# Fitting a nanobody to a Glycomyces mRNA interferase

How do you cover a surface that is both greasy and charged? This site on an mRNA interferase from Glycomyces poses that problem. Along a helical stretch, isoleucine, methionine, leucine and valine mingle with lysine, glutamate and arginine, beside a loop and a strand. A binder has to bury the nonpolar groups while leaving the charges either a partner or access to water.

The target sequence was: MNRGDIYLCDLGNPIGHEQGDRRPVVIVSRDEMSRFGIPVVVPVSRTRKEYPTHVELEGVLPVTSYVQCEHLRTVSTERFIRHVGTVDGIHMMKIELVLRRILGLT

The starting nanobody, 118 residues long, was: QVQLQESGGGLVQPGGSLRLSCAASGFDFSDSLMSWVRQAPGEGREWVSSILDITSRIYYADSVKGRFTIARDNVKNTLYLLMDSLKSDDTAVYYCARFSVETTKWSWGQGTQVTVSS

Computed backbone of the complex, before any changes:
């Protein structure tokens, strides 16, 4: 379980505007967080919403998909169902920049 | 306005070298994610290399690792691609691209042609 890996994940029942249910998630934390069983992830959706917090993944999953960076969260690795892909370097660099902006980091 | 102008393309023999340049203006160059993207005739765009200084990250496509080097000069606001050991498969139009974190979209230059004769 490495940074950039995509897992199908059971996020459970959402409250309010949360993302829930089974969906792909991208691991965005350092690999040691995965070894501790508490990676930070960002959910993926097939629905295009044109939000400035969404990063498009072309050619990574079977269908063009969108990383919803505003839905960043920690999950237990026990929620992971199976590995479904890996985000390459360029897509991870875009996700990093968007996450930095969301978190107010320079 | 974002402006990106590529130069340095040309005709080269297999095994040869080229240096591409991209003059950039209209944005904070030193904090930007910058990329080289190529497109061969009749094919989709291929992401060749990317550089982001703020996170010390560099990306290379597997097809170019060990042969191409991306570099940037933050004083001259210029992005470079040093291409060594060129192959016929490297023949393409090479684009300079800048990612806008505000819109999550890329801005593109007009491209420079690289032709490697076999």
């Amino acid at each position: 379980m490495n940074r950039g890996d995509i897992y199908l994940c059971d996020l459970g029942n959402p409250i309010g505007h949360e993302q829930g249910d089974r969906r792909p998630v991208v691991i965005v934390s350092r690999d040691e967080m995965s070894r501790f069983g508490i990676p930070v992830v960002v959910p993926v959706s097939r629905t295009r919403k044109e939000y400035p917090t969404h990063v498009e993944l072309e050619g990574v999953l079977p269908v063009t998909s969108y990383v919803q960076c505003e839905h960043l969260r920690t999950v237990s690795t026990e929620r992971f169902i199976r590995h479904v892909g890996t985000v390459d370097g360029i897509h991870m660099m875009k996700i990093e920049l968007v996450l930095r902006r969301i978190l107010g980091l320079t | 306005q974002v402006q990106l102008q590529e130069s340095g393309g040309g005709l080269v023999q297999p095994g040869g070298s080229l240096r591409l340049s991209c003059a950039a203006s209209g944005f904070d160059f030193s904090d930007s994610l910058m990329s080289w993207v190529r497109q061969a005739p009749g094919e989709g765009r291929e992401w060749v290399s990317s550089i982001l200084d703020i996170t010390s990250r560099i990306y290379y496509a597997d097809s170019v690792k060990g042969r191409f080097t991306i570099a940037r000069d933050n004083v001259k606001n210029t992005l470079y691609l040093l291409m060594d050991s060129l192959k016929s498969d490297d023949t393409a139009v090479y684009y300079c691209a800048r990612f806008s974190v505000e819109t999550t979209k890329w801005s593109w230059g007009q491209g420079t042609q690289v032709t490697v004769s076999s």

A script chose the mutations, building each mutant on the best sequence so far, which I call the working design. Every structure, gain, loss and tie described here was computed rather than measured. Residues are numbered sequentially along each chain, without an antibody numbering scheme.

## I51P

The way I see it, I51P was a large loss for predicted binding. The binder's I51, in CDR2, had only grazed target M93, yet the mutant could not be placed reliably on the target. So faint a contact hardly explains the result. Proline restricts the backbone and removes an amide hydrogen, so it may have distorted CDR2. The starting sequence stayed.

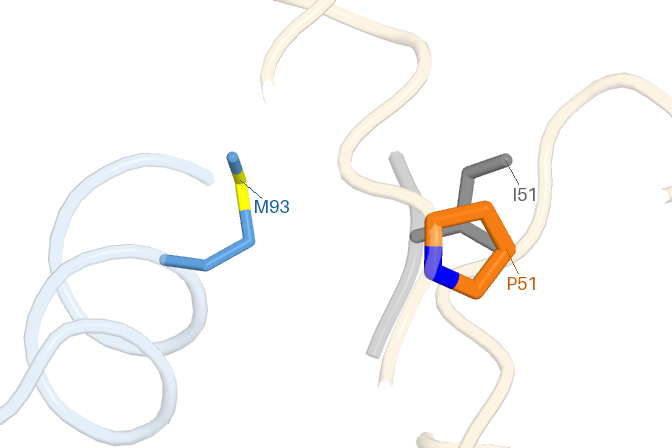
I51P near target M93, with the old side chain in gray, the new one in orange and the target in blue. Throughout, dashed lines are the polar contacts of just the one model drawn; the description keeps to bonds found in a majority of the models.

## D31E + F99W

Binding after D31E + F99W was predicted to be stronger, and this became the working design. In CDR3, F99 had rested against target K94, while the larger tryptophan also reached L97 and V98. In CDR1, D31 had lacked a steady partner, whereas E31 met target T106.

Elsewhere, binder L52 picked up target E96, while binder R57, Y59 and W106 lost their respective contacts with M93, G89 and I90. Broader coverage of the helix is a plausible reason for the gain, but neither mutation can take the credit alone.

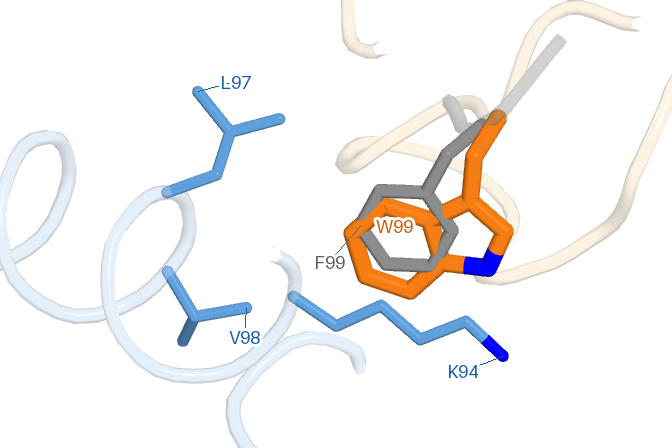
F99W with target K94, L97 and V98.

## R57L

Against the target, the R57L mutant was predicted to perform far worse than the working design and was dropped. R57, in CDR2, had formed a salt bridge with target E96, although it also lay near the positive charge of target R3. With leucine, no convincing binding arrangement emerged. A purely nonpolar side chain may be a poor neighbor for those charges.

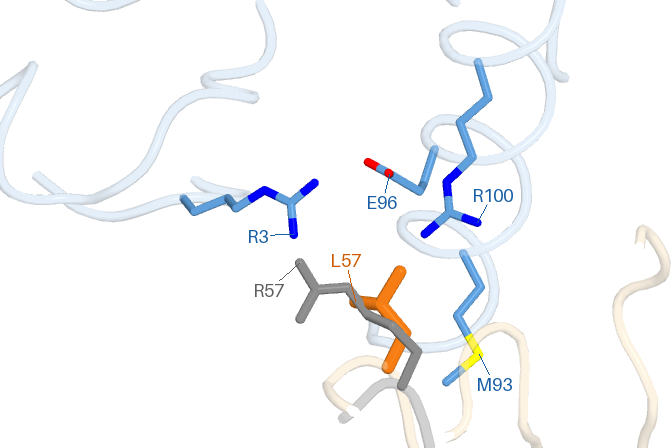
R57L with target R3, M93, E96 and R100.

## E102Y

In silico, the E102Y mutant's affinity was on par with the working design. E102, in CDR3, had lain against target R101 and formed a salt bridge with it. Tyrosine kept the packing and offered a hydrogen bond instead, apparently a fair exchange. The glutamate stayed.

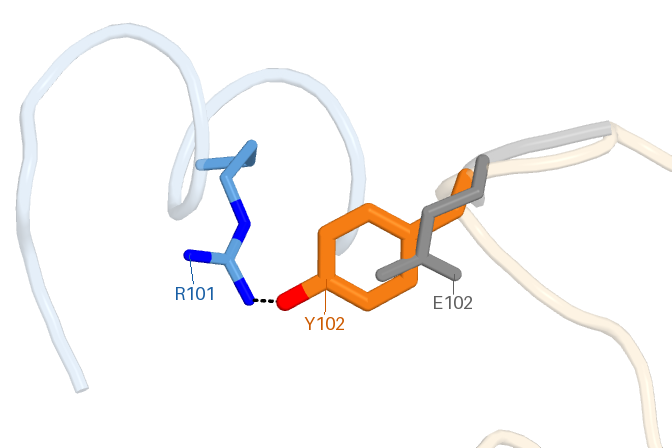
E102Y beside target R101.

## R57S + W106N

Introducing R57S + W106N left the binder's predicted affinity essentially unchanged, and neither was kept. Serine touched target M93, giving up the salt bridge to E96 but also the close approach to R3. In CDR3, W106 had leaned on target K94, while asparagine found no lasting partner. Binder L52 also lost target E96, and binder W99 lost V98.

These losses do not readily explain a tie. Perhaps relief from charge repulsion offset them, and a small polar serine suited the charged surroundings better than leucine had. At least in this pairing, the salt bridge was dispensable.

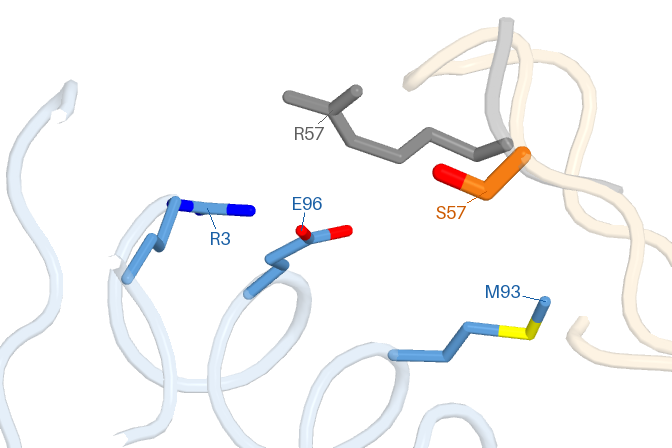
R57S with target R3, M93 and E96.

## S50L + W99S

I read S50L + W99S as a heavy loss for predicted binding. S50, in CDR2, had just brushed target I90 and M93, while W99 had covered K94, L97 and V98. The mutant had no dependable fit and was discarded. Serine may have left a gap over the helix, or leucine may have crowded the interface; the pair cannot separate these possibilities.

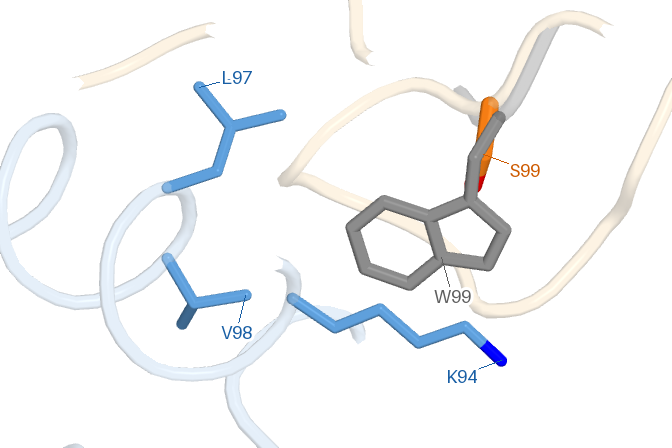
W99S, laid onto the earlier design's pose, with target K94, L97 and V98.

## W106Y

Modelled binding after W106Y was stronger. Like tryptophan, tyrosine sat against target K94, but it also made a hydrogen bond to it. That chemistry suits lysine, whose hydrocarbon stem can lie along a ring while its charged tip meets a hydroxyl, and it may explain the gain. Binder R57 also regained target M93, while binder L52 lost E96. W106Y joined D31E + F99W in the working design.

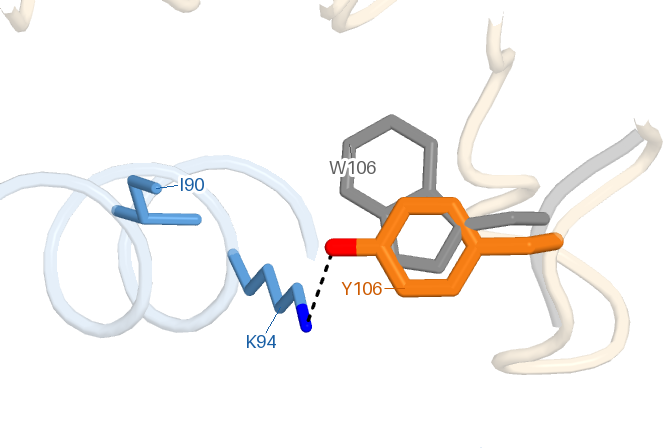
W106Y with target I90 and K94.

## R57F + V101M

The R57F + V101M mutant performed far worse than the working design in the predictions and was set aside. R57 had touched target M93 and paired with E96, while V101, in CDR3, had nestled against target L97, V98 and R101. No trustworthy complex was found after the swap. The result echoed R57L, another hydrophobic replacement beside charged residues, though methionine may have contributed too.

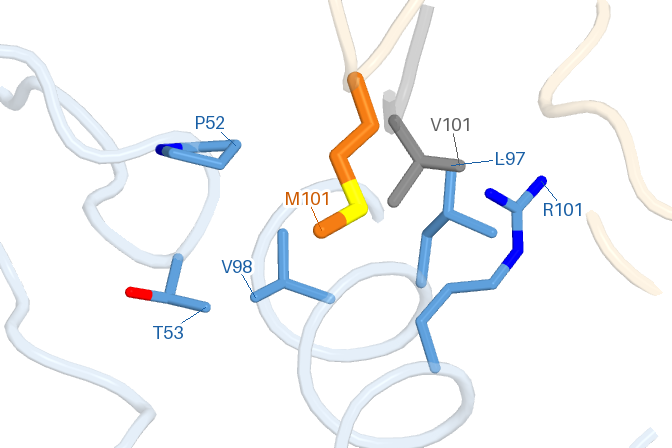
V101M with target P52, T53, L97, V98 and R101.

## V101W

In silico, the V101W mutant's affinity declined, so valine stayed. Tryptophan kept target V98 and R101 but exchanged L97 for P52. CDR2 contacts shifted as well: binder L52 and R57 lost target M93, and binder I54 lost R100. In return, L52 gained target E96, and binder D53 formed a salt bridge with R100. The bulky ring probably fitted less well against the helix than compact valine.

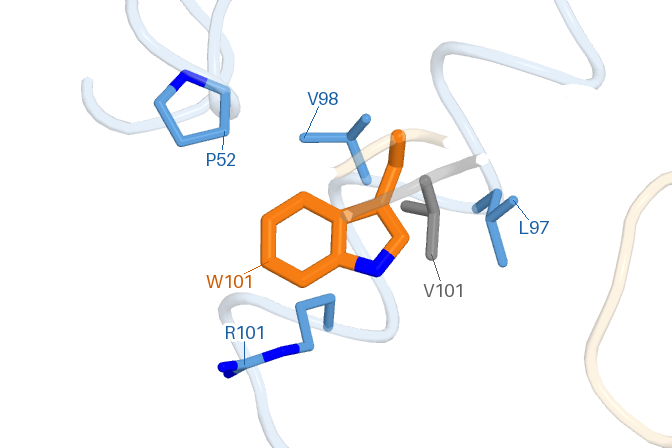
V101W with target P52, L97, V98 and R101.

## W99R

Introducing W99R sharply decreased predicted affinity, and it was rejected. Tryptophan had spanned target K94, L97 and V98; with arginine, the binder's placement became uncertain. A positive charge is likely to be unwelcome beside a lysine and two hydrophobic side chains.

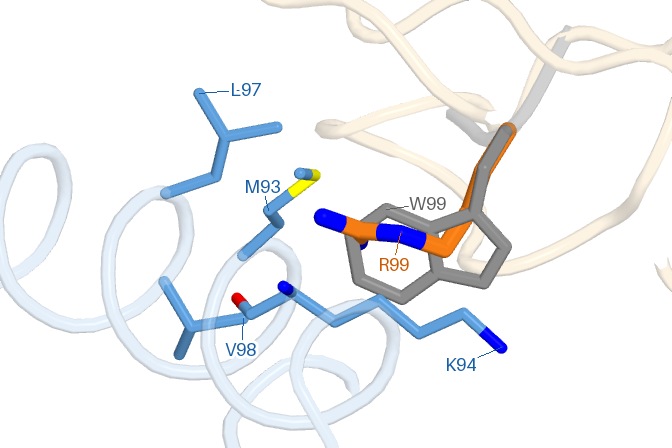
W99R, laid onto the earlier design's pose, with target M93, K94, L97 and V98.

## D53Q

To my eye, D53Q was a non-event for predicted binding. Neither the aspartate nor the glutamine at this CDR2 position kept up a contact with the target, so there was apparently little to lose or gain. D53 remained.

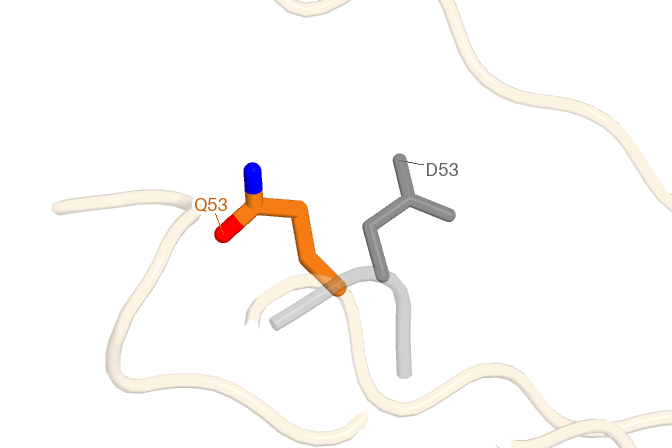
D53Q, with no target residue close enough to be drawn.

## L52I

Computed binding after L52I was about the same. Both isomers lay against target M93 and L97, suggesting that either branching pattern suited this greasy patch. Binder S50, I54 and T55 gained contacts with target M93, T106 and R100, respectively, but these brought no clear benefit, and leucine was retained.

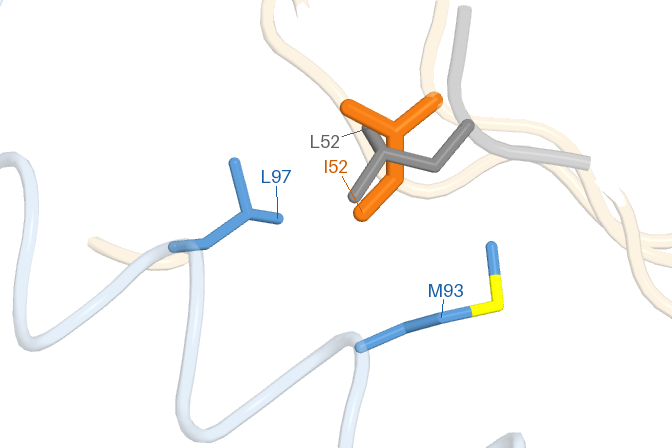
L52I with target M93 and L97.

## W99N

Against the target, the W99N mutant was predicted to fare far worse than the working design and was not kept. Replacing the ring that had covered target K94, L97 and V98 left no credible bound arrangement. Asparagine is neutral, so charge alone could not account for this position's sensitivity. Lost nonpolar surface seemed a likelier common cause.

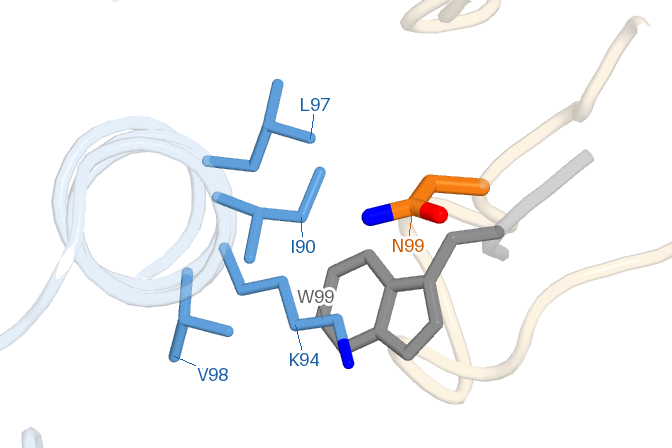
W99N with target I90, K94, L97 and V98.

## W99Q

In silico, the W99Q mutant's affinity fell steeply. Glutamine is one carbon longer than asparagine, but it too gave no reliable complex. Extra reach was apparently no substitute for a broad aromatic face against target K94, L97 and V98. Tryptophan stayed.

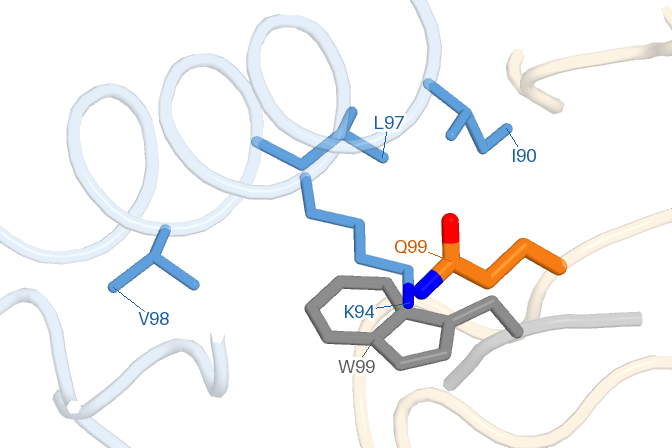
W99Q with target I90, K94, L97 and V98.

## L33K + T55I

Introducing L33K + T55I greatly decreased the binder's modelled affinity, and both were dropped. L33, in CDR1, had rested on target M93 and K94, while T55, in CDR2, had touched and hydrogen-bonded to E96. The mutant could not be positioned with confidence. Lysine would bring a positive charge near K94, and isoleucine lacks threonine's hydroxyl, so either or both could have been responsible.

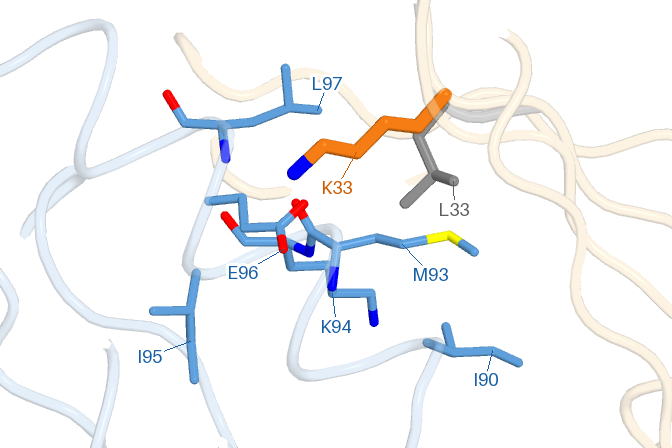
L33K, laid onto the earlier design's pose, with target residues including M93, K94, E96 and L97.

## T104H

The way I see it, T104H was a large gain for predicted binding, and it entered the working design. T104, in CDR3, had simply touched target P52. Histidine kept that contact, reached V55 and made hydrogen bonds to the backbone of target P52 and H54. A ring that can both pack and hydrogen-bond plausibly anchored CDR3 where the target's loop meets its strand.

Other shifts may have mattered too. Binder L52 gained target E96 and R100, and binder D53 formed a salt bridge with R100. Binder Y106 stopped packing against K94 but kept its hydrogen bond.

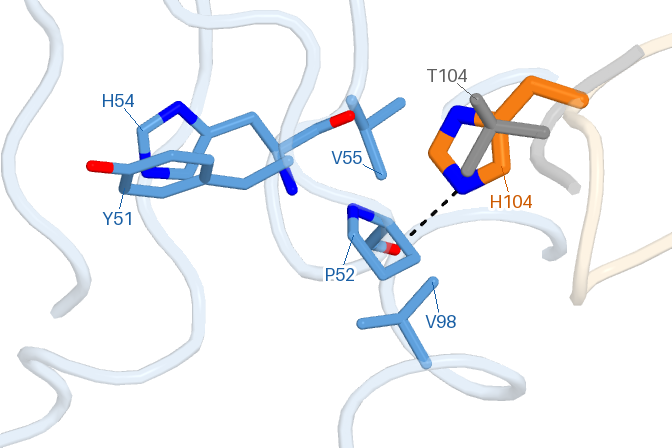
T104H with target Y51, P52, H54, V55 and V98.

## D31E + F99W + T104H + W106Y

The best design overall carried these four mutations. It was predicted to bind far better than the starting nanobody, with a confidently modelled interface.

Its sequence was: QVQLQESGGGLVQPGGSLRLSCAASGFDFSESLMSWVRQAPGEGREWVSSILDITSRIYYADSVKGRFTIARDNVKNTLYLLMDSLKSDDTAVYYCARWSVETHKYSWGQGTQVTVSS

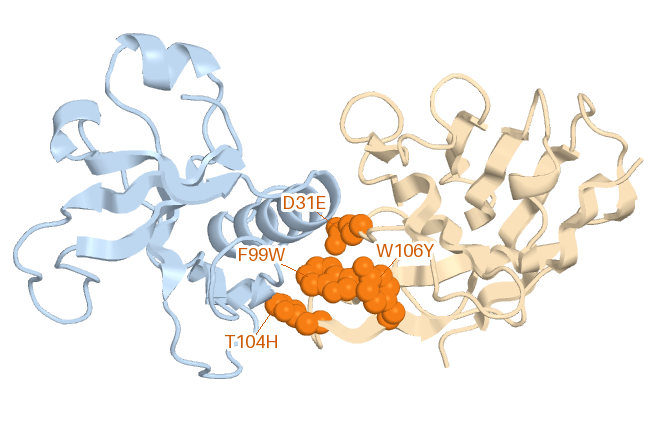
The final complex, with the target in pale blue, the binder in pale orange and the side chains that differ from the start as orange spheres.

## What this target wants from a binder

The predictions favored nonpolar cover for the target's helix, across I90, M93, the stem of K94, L97 and V98. On the binder, that meant a large aromatic at 99, compact valine at 101 and leucine or isoleucine at 52, supported by L33, W47 and Y59.

Around that core, they favored well-placed polar groups: histidine at 104 for the backbone of target P52 and H54, and tyrosine at 106 for K94. Binder R57, D53 and E102 paired with target E96, R100 and R101, respectively, although a hydrogen-bonding tyrosine served about as well at 102.

They argued against polar or charged replacements at binder position 99, tryptophan at 101, proline at 51 and greasy side chains at 57. L33K + T55I was also disfavored, though only tested as a pair.